Substitutions in an antibody Fv modelled against a DUF1810 domain-containing protein

The target was a bacterial DUF1810 domain-containing protein, of which the sequence used may represent a single domain. The site lay mainly in its C-terminal portion, where helical segments and adjoining loops present both hydrophobic and charged side chains.

Target sequence: MRSDGFDLERFVSAQADSYQRVLAELTGGKKQSHWMWYIFPQIAGLGRSDMAQRYAIQSLAEAVAYRQHPILGPRLLTCCGLVVAVEGKTALEILGSGIDVQKFQSSMTLFALTADGESVFSAALDNYFAGEADTQTLVLLRK

The binder was an antibody Fv made up of heavy-chain (HC) and light-chain (LC) variable domains.

Starting design: VH: EVKLVESEGGLVQPGSSMKFSCTASGFTFGYDYMAWVRQVPGKGLEWVANIHTNGKKTDYLDSLKSRFIISRDNAKNILYLQMSSLKSEDTATYYCARQLYLGAIEYWGQGTTLTVSS VL: DIVMTQSQKFMSTSVGDRVSVTCKASQNVSFLLAWYQQKPGQSPKALIYSADLRFSGVPDRFTGSGSGTDFTLTINNVQSEDLAYFCQQYYSSRNTFGGGTKLEIK

The predicted pose of the binder on its target:
Amino acid sequence: MRSDGFDLERFVSAQADSYQRVLAELTGGKKQSHWMWYIFPQIAGLGRSDMAQRYAIQSLAEAVAYRQHPILGPRLLTCCGLVVAVEGKTALEILGSGIDVQKFQSSMTLFALTADGESVFSAALDNYFAGEADTQTLVLLRK
Amino acid sequence: EVKLVESEGGLVQPGSSMKFSCTASGFTFGYDYMAWVRQVPGKGLEWVANIHTNGKKTDYLDSLKSRFIISRDNAKNILYLQMSSLKSEDTATYYCARQLYLGAIEYWGQGTTLTVSS
Amino acid sequence: DIVMTQSQKFMSTSVGDRVSVTCKASQNVSFLLAWYQQKPGQSPKALIYSADLRFSGVPDRFTGSGSGTDFTLTINNVQSEDLAYFCQQYYSSRNTFGGGTKLEIK
């Protein structure tokens, strides 16, 4: 009924030419280019840039639809799994900036709240954030 | 297919100890929060405890935290509940549960019954 | 603790009917509410989370609605095995459940 109303194609399009580079960087344990907005999307209301607004997830229902998408869902799980598999590095060392670490926590909080099967997102929160949610994401989801 | 199978229950006397185990399969056990929920005859459902993916954080119903210990063995895919100083009010069916992060209980085991009676 | 009240303990209905089960929270729990079904001799099964989202594999005859303090589970086309329904709030880390509503099917 409403899955088509989320325009998830914007993520598919953004990833079309970048996804293989994202995989290579995460497999190497270090983000080296700019892709956080559409690889680890976060709830609307956190970022102010045009990119942050364009790739914002508007609701938990959109996050569920993203997780159920035949391309985007598996890619999100794969990318999160690659981050969790990195040994001996902090999230800061993997992602390169405090802003990207905060975006990652926000994205993992959002997707950990979906009930769409196996969830590596809880493991990411436990490994890198002591199991703590991004409180701003929780506040914005309550709206 | 997700499966959660609790160990055999029993009849014990007040003051006794008992340990339940729950064997999990069909999902990546180490990625999920796990919980115990009990169903008290005539009173309904009561959340008992949960445990984080790596076992380092736990949370308990306040009235139980001095007597109950939740733990997990991720190498064996087993969730545990150690119960001590048992009281008649602990009589219930105990469910092993896969609990979402900050959330609802997605999967429930078949349940195992503890009776605490003189 | 947050008290979850299901004021109707029993409801009479017939196969094919539409039934609404209600749940009231003692304080605002936002959208952080789940619904469960329990059949005789079985463990609970998850139906709804976040007030109105169905778990995977749950038929669309189950619909959740509400937010804040007042929540409803609507069951269309009641079947002979639809027996008991419980709500759960998870707004607080101290999760609490409603007392349950049992359908008596004729």

All structures and binding outcomes described here were computed, and none was measured. Residues are numbered sequentially along each chain, rather than by an antibody convention, and those without an HC or LC prefix belong to the target. Each variant was made from, and compared with, the best design at that point, termed the parent sequence.

In the starting model, the first and second HC complementarity-determining regions (CDR-H1 and CDR-H2) lay along the stretch from E118 to A130, with HC Y33, HC H52 and HC T53 hydrogen bonded to D126. CDR-H3 reached A112, A115, L125 and A133, while the LC met L60, A115, L141 and R142.

Step 1. Variant HC Y101I, altered in CDR-H3, behaved as a compromised binder in the predictions. The tyrosine had packed against A112, L125 and A133 and hydrogen bonded to the backbone of G131 and A133. Isoleucine lay against S122, L125, D126 and G131 and formed a backbone hydrogen bond to S122, while HC Y33 and HC T53 lost their packing on that serine. The short, branched side chain probably could not span the surface covered by the ring, and new contacts elsewhere did not compensate.

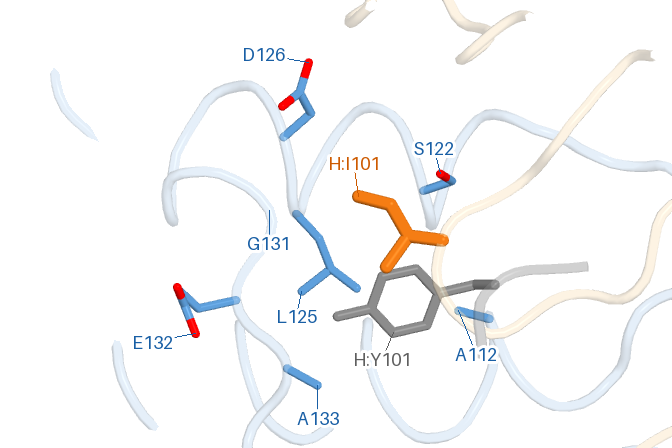
HC Y101I is shown with the old side chain in gray, the new one in orange and target residues, including A112, S122, L125 and A133, in blue. In every panel, a dashed line is a polar contact in that particular model; only those that persist from model to model count as bonds in the text.

Step 2. HC Y31M, in CDR-H1, appeared detrimental to predicted binding. The tyrosine had rested on S119, V120 and A123. Methionine kept V120 and A123 and added a backbone hydrogen bond to S122, but lost S119. HC T53 also ceased to pack on S122, and HC K57 lost its hydrogen bond to the A130 backbone. A flexible chain may cover these small residues less well than a flat ring.

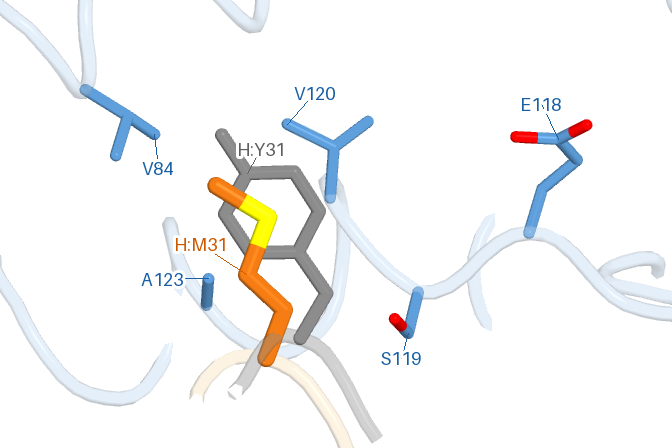
HC Y31M is shown with V84, E118, S119, V120 and A123.

Step 3. HC Y31R, when placed in the parent sequence, also seemed unfavorable to modelled binding. Like methionine, arginine retained V120 and A123 but not S119, and it formed no salt bridge with nearby E118. The shared loss suggested that ring shape mattered here more than length or charge.

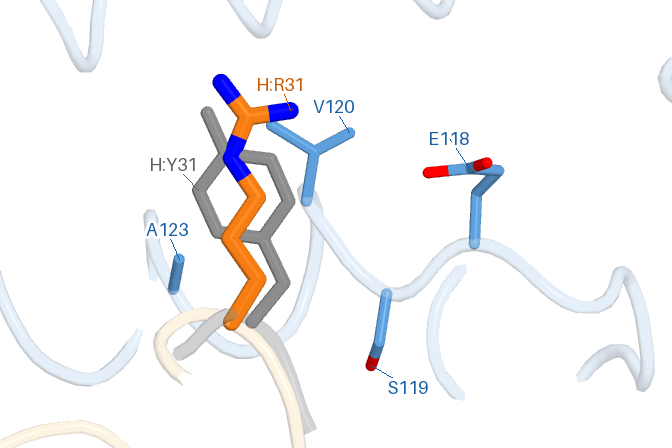
HC Y31R is shown with E118, S119, V120 and A123.

Step 4. Following LC S30E, in CDR-L1, the complex showed essentially unchanged predicted binding. The serine had packed against R142, and glutamate added a salt bridge to that contact. An ion pair near the target's C terminus may be too exposed to repay the cost of shedding water. The substitution was not retained.

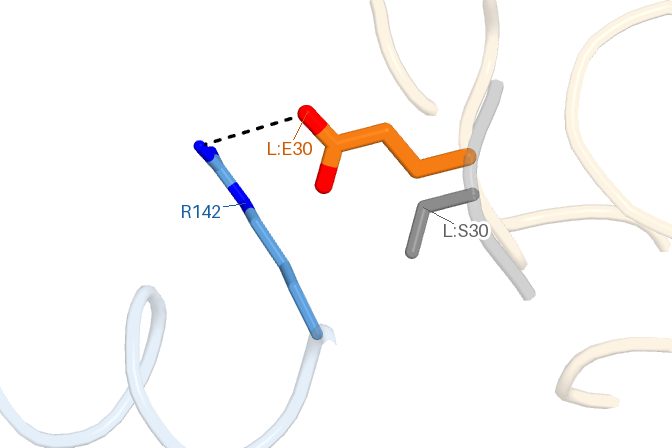
LC S30E is shown with R142.

Step 5. The variant combining HC Y33W in CDR-H1 with HC Y101F behaved as an improved binder in the calculations. Tryptophan preserved the hydrogen bond to D126, presumably through its indole NH, but gave up the tyrosine's packing on S122 and D126. Phenylalanine kept A112, L125 and A133 while losing the hydrogen bonds to the target backbone, and HC L102 gained contact with L113. The hydroxyl at HC position 101 thus seemed dispensable, although the gain could not be assigned to either substitution alone. Both entered the parent sequence.

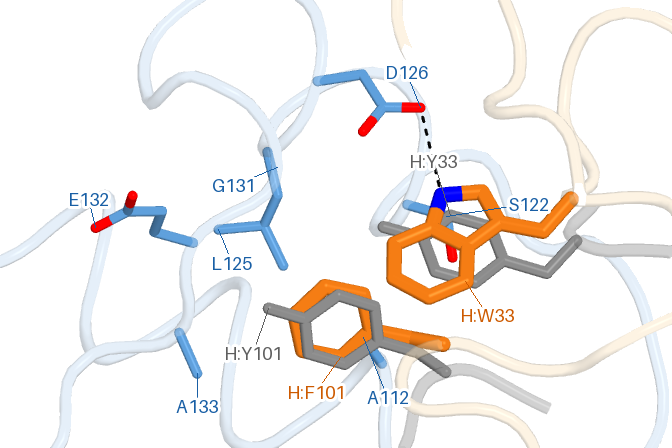
HC Y33W and HC Y101F are shown with target residues including A112, S122, L125, D126 and A133.

Step 6. HC Y31I together with LC S50F appeared strongly detrimental to predicted binding, and the Fv could not be placed reliably on the target. In the parent, HC Y31 had covered S119, V120 and A123, whereas LC S50, in CDR-L2, had only grazed L60 and L113. Removal of the HC ring, crowding by the new phenylalanine, or both could have been responsible.

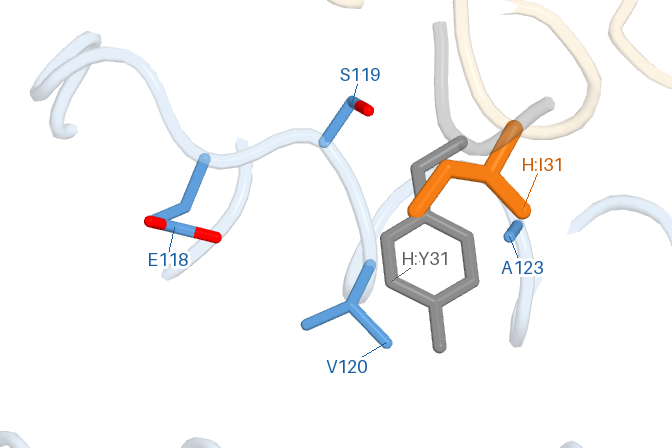
HC Y31I is shown with E118, S119, V120 and A123.

Step 7. The pairing of HC H52N in CDR-H2 with HC F101M seemed highly unfavorable to computed binding. Asparagine reproduced the histidine's packing and hydrogen bonding with D126. Methionine kept L125 and A133 but left A112 for G131 and E132. Despite some new packing elsewhere, HC T28 lost its hydrogen bond to E118, and HC T53 lost contact with S122 and A123. Loss of the ring was a plausible cause, but a contribution from HC H52N could not be excluded.

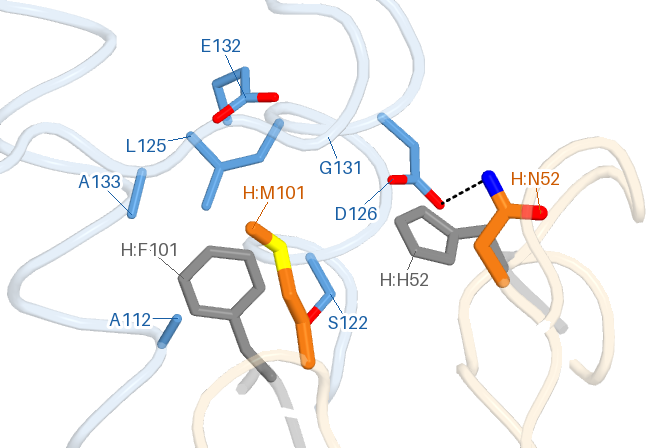
HC H52N and HC F101M are shown with target residues including A112, L125, D126, G131, E132 and A133.

Step 8. Following HC D32Y, in CDR-H1, the complex showed improved predicted binding. The aspartate had made only marginal contact with S119, whereas tyrosine packed against E118 and hydrogen bonded to the S119 backbone. LC S30 regained contact with R142, and HC R98 lost its hydrogen bond to the G117 backbone. The benefit probably came from extending a neutral, hydrogen-bonding ring to this loop, and perhaps from removing a negative charge near E118. The substitution was carried into the parent sequence.

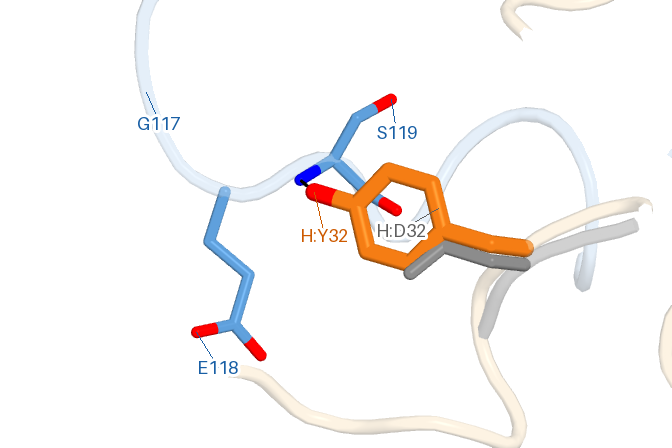
HC D32Y is shown with G117, E118 and S119.

Step 9. Variant HC F101Q behaved as a severely compromised binder in the model. Glutamine touched A112 and S122 but abandoned L125 and A133. HC Y31 also lost contact with E118, and HC L102 with L138. As the only substitution in this step, it indicated that a flexible polar amide was a poor replacement for the ring on this largely nonpolar patch.

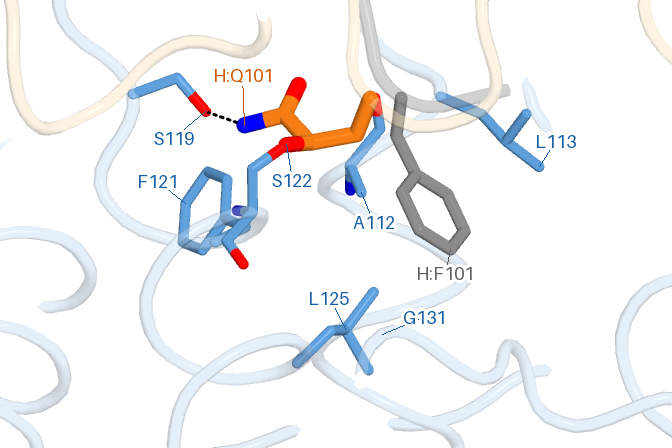
HC F101Q is shown with target residues including A112, L113, F121, S122 and L125.

Step 10. HC Y32L combined with LC D52Q appeared detrimental to computed binding. Leucine still packed on E118 but, lacking a hydroxyl, lost the hydrogen bond to the S119 backbone. HC L100 shifted from A115 to G117, and the hydrogen bonds from LC Y49 to A115 and from HC K57 to A130 disappeared. LC position 52, in CDR-L2, had no persistent target contact before or after, making the HC substitution the likelier, though unproven, cause.

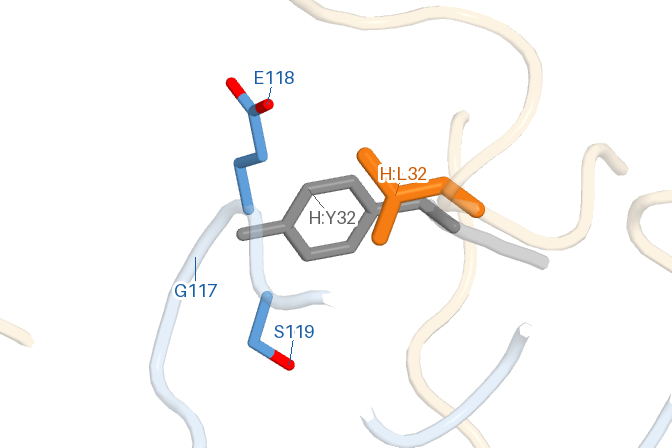
HC Y32L is shown with G117, E118 and S119.

Step 11. HC E106D in CDR-H3 and LC R94T in CDR-L3, when placed together in the parent sequence, seemed inconsequential for predicted binding. The shorter acid lost the glutamate's faint contact with A115 and D116, and LC position 94 made no lasting contact in either form. The hydrogen bond from HC K57 to A130 was again lost, which suggested that it was not essential. Neither substitution was kept.

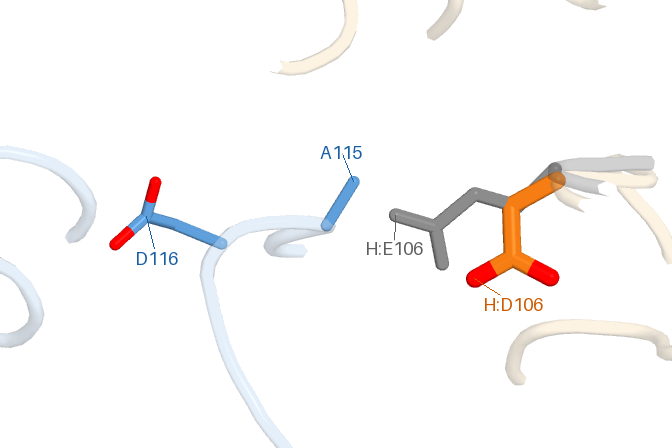
HC E106D is shown with A115 and D116.

Step 12. Following LC F31K, in CDR-L1, the complex showed impaired modelled binding. The phenylalanine had packed against L141 and R142, whereas lysine found no stable partner, and HC L102 lost contact with L113. The substitution probably forfeited useful nonpolar packing, and its positive charge may have been disfavored beside R142.

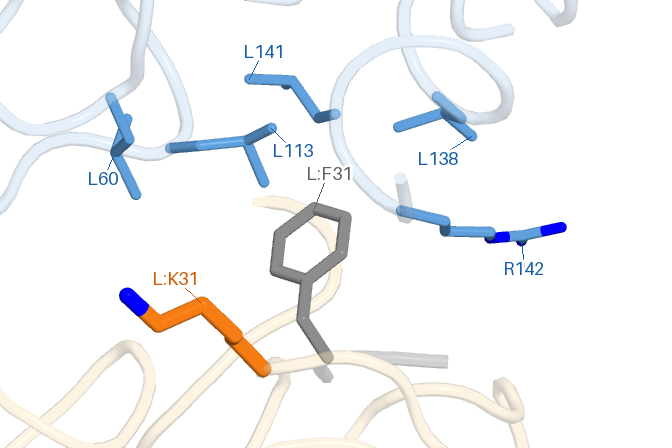
LC F31K is shown with L60, L113, L138, L141 and R142.

Step 13. The variant carrying HC E106D and LC Y91S was predicted to behave much like the parent sequence. The aspartate again lost the slight contact with A115 and D116. LC Y91, in CDR-L3, had packed on R142 in the starting design but no longer engaged the target consistently, and neither did serine, so there was apparently little to lose. LC F31 gained contact with L113 to no evident benefit, and the parent was retained.

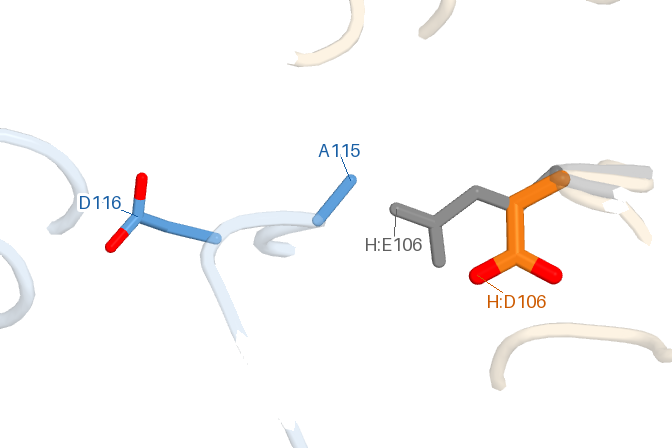
HC E106D is shown with A115 and D116.

Step 14. HC F101L together with LC F31M appeared detrimental to predicted binding. Leucine kept A112 and L125, added T109, L113 and a backbone-to-backbone hydrogen bond with A112, but lost A133. Methionine, like lysine before it, failed to maintain contact with L141 and R142, and HC K57 lost its bond to A130. Hydrophobicity alone seemed insufficient to replace the pair of rings, although their separate contributions were not resolved.

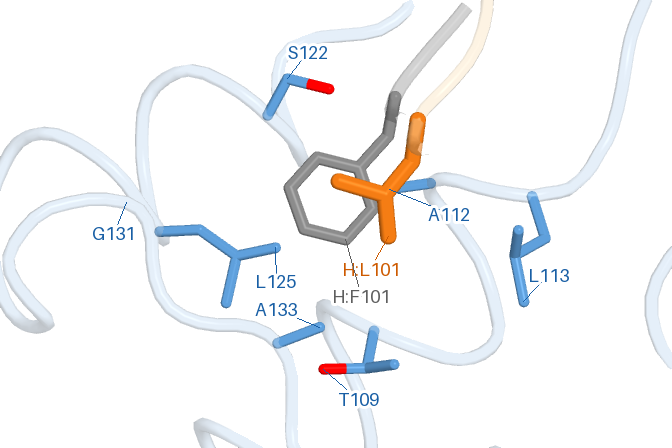
HC F101L is shown with target residues including T109, A112, L113, L125 and A133.

Step 15. HC F27W in CDR-H1 and LC S56D in CDR-L2 seemed jointly inconsequential for computed binding. Either ring at HC position 27 only brushed E118. LC S56 had formed a backbone hydrogen bond to D116, whereas the aspartate placed a like charge near that residue. The contacts did not explain why this carried no clear penalty. Neither substitution was adopted.

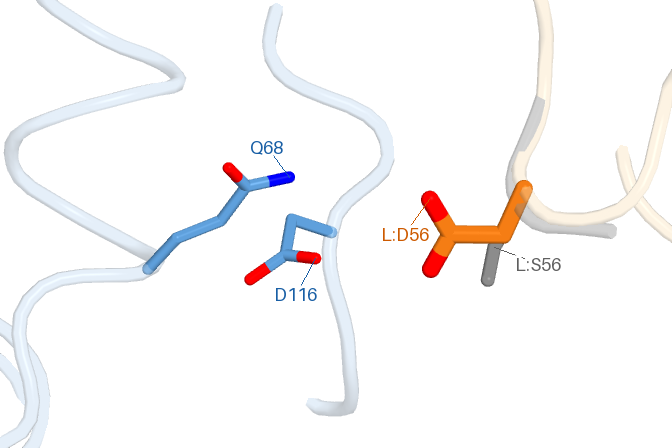
LC S56D is shown with Q68 and D116.

Step 16. Following HC F27S and HC F101R, the complex showed greatly impaired predicted binding, and no dependable binding orientation emerged. Arginine would have brought a charge onto the A112, L125 and A133 patch. HC F27 had little target contact but may have supported the shape of CDR-H1, so either substitution could have contributed.

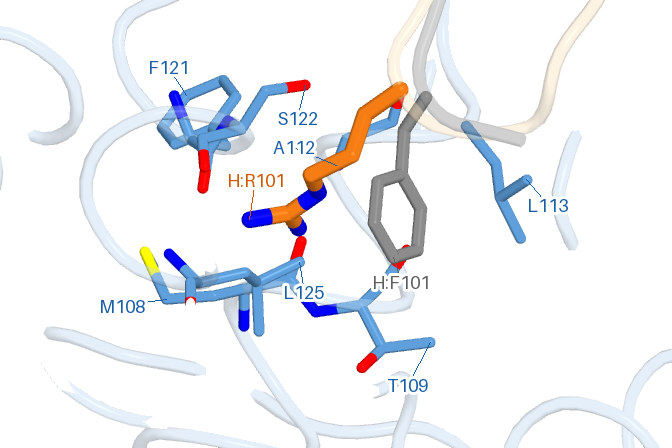
HC F101R is shown, with the variant overlaid on the parent's pose, beside target residues including T109, A112, L113, F121 and L125.

The best design overall was that of step 8, carrying HC D32Y, HC Y33W and HC Y101F. Its interface was modelled with confidence, and its predicted binding was far better than that of the starting design.

Final design: VH: EVKLVESEGGLVQPGSSMKFSCTASGFTFGYYWMAWVRQVPGKGLEWVANIHTNGKKTDYLDSLKSRFIISRDNAKNILYLQMSSLKSEDTATYYCARQLFLGAIEYWGQGTTLTVSS VL: DIVMTQSQKFMSTSVGDRVSVTCKASQNVSFLLAWYQQKPGQSPKALIYSADLRFSGVPDRFTGSGSGTDFTLTINNVQSEDLAYFCQQYYSSRNTFGGGTKLEIK

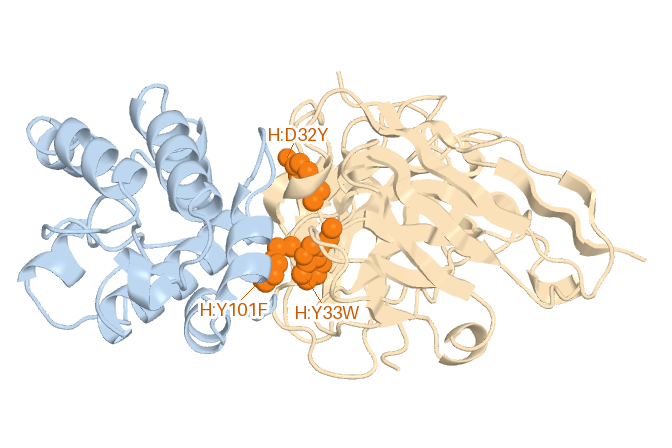
The whole final complex is shown with the target in pale blue, the binder in pale orange and the side chains that differ from the start as orange spheres.

Taken together, the predictions favored aromatic side chains at several parts of this site. HC position 101 did best with a ring across A112, L125 and A133, and no hydroxyl was required. Tyrosine was preferred at HC position 31, over S119 and V120, and at HC position 32, where it combined packing on E118 with a hydrogen bond to the S119 backbone. Phenylalanine was preferred at LC position 31, against L141 and R142. The best model also surrounded D126 with hydrogen bonds from HC W33, HC H52 and HC T53, and covered A115 with HC L100, LC Y49 and LC F55, although these contacts were not tested individually.

The predictions argued against aliphatic, flexible polar or charged replacements for the rings at HC positions 31, 32 and 101 and LC position 31, with the caveat that several were tried only in pairs. Little was gained from a salt bridge to R142 or from the changes tried at marginal positions such as HC 106, LC 91 and LC 94.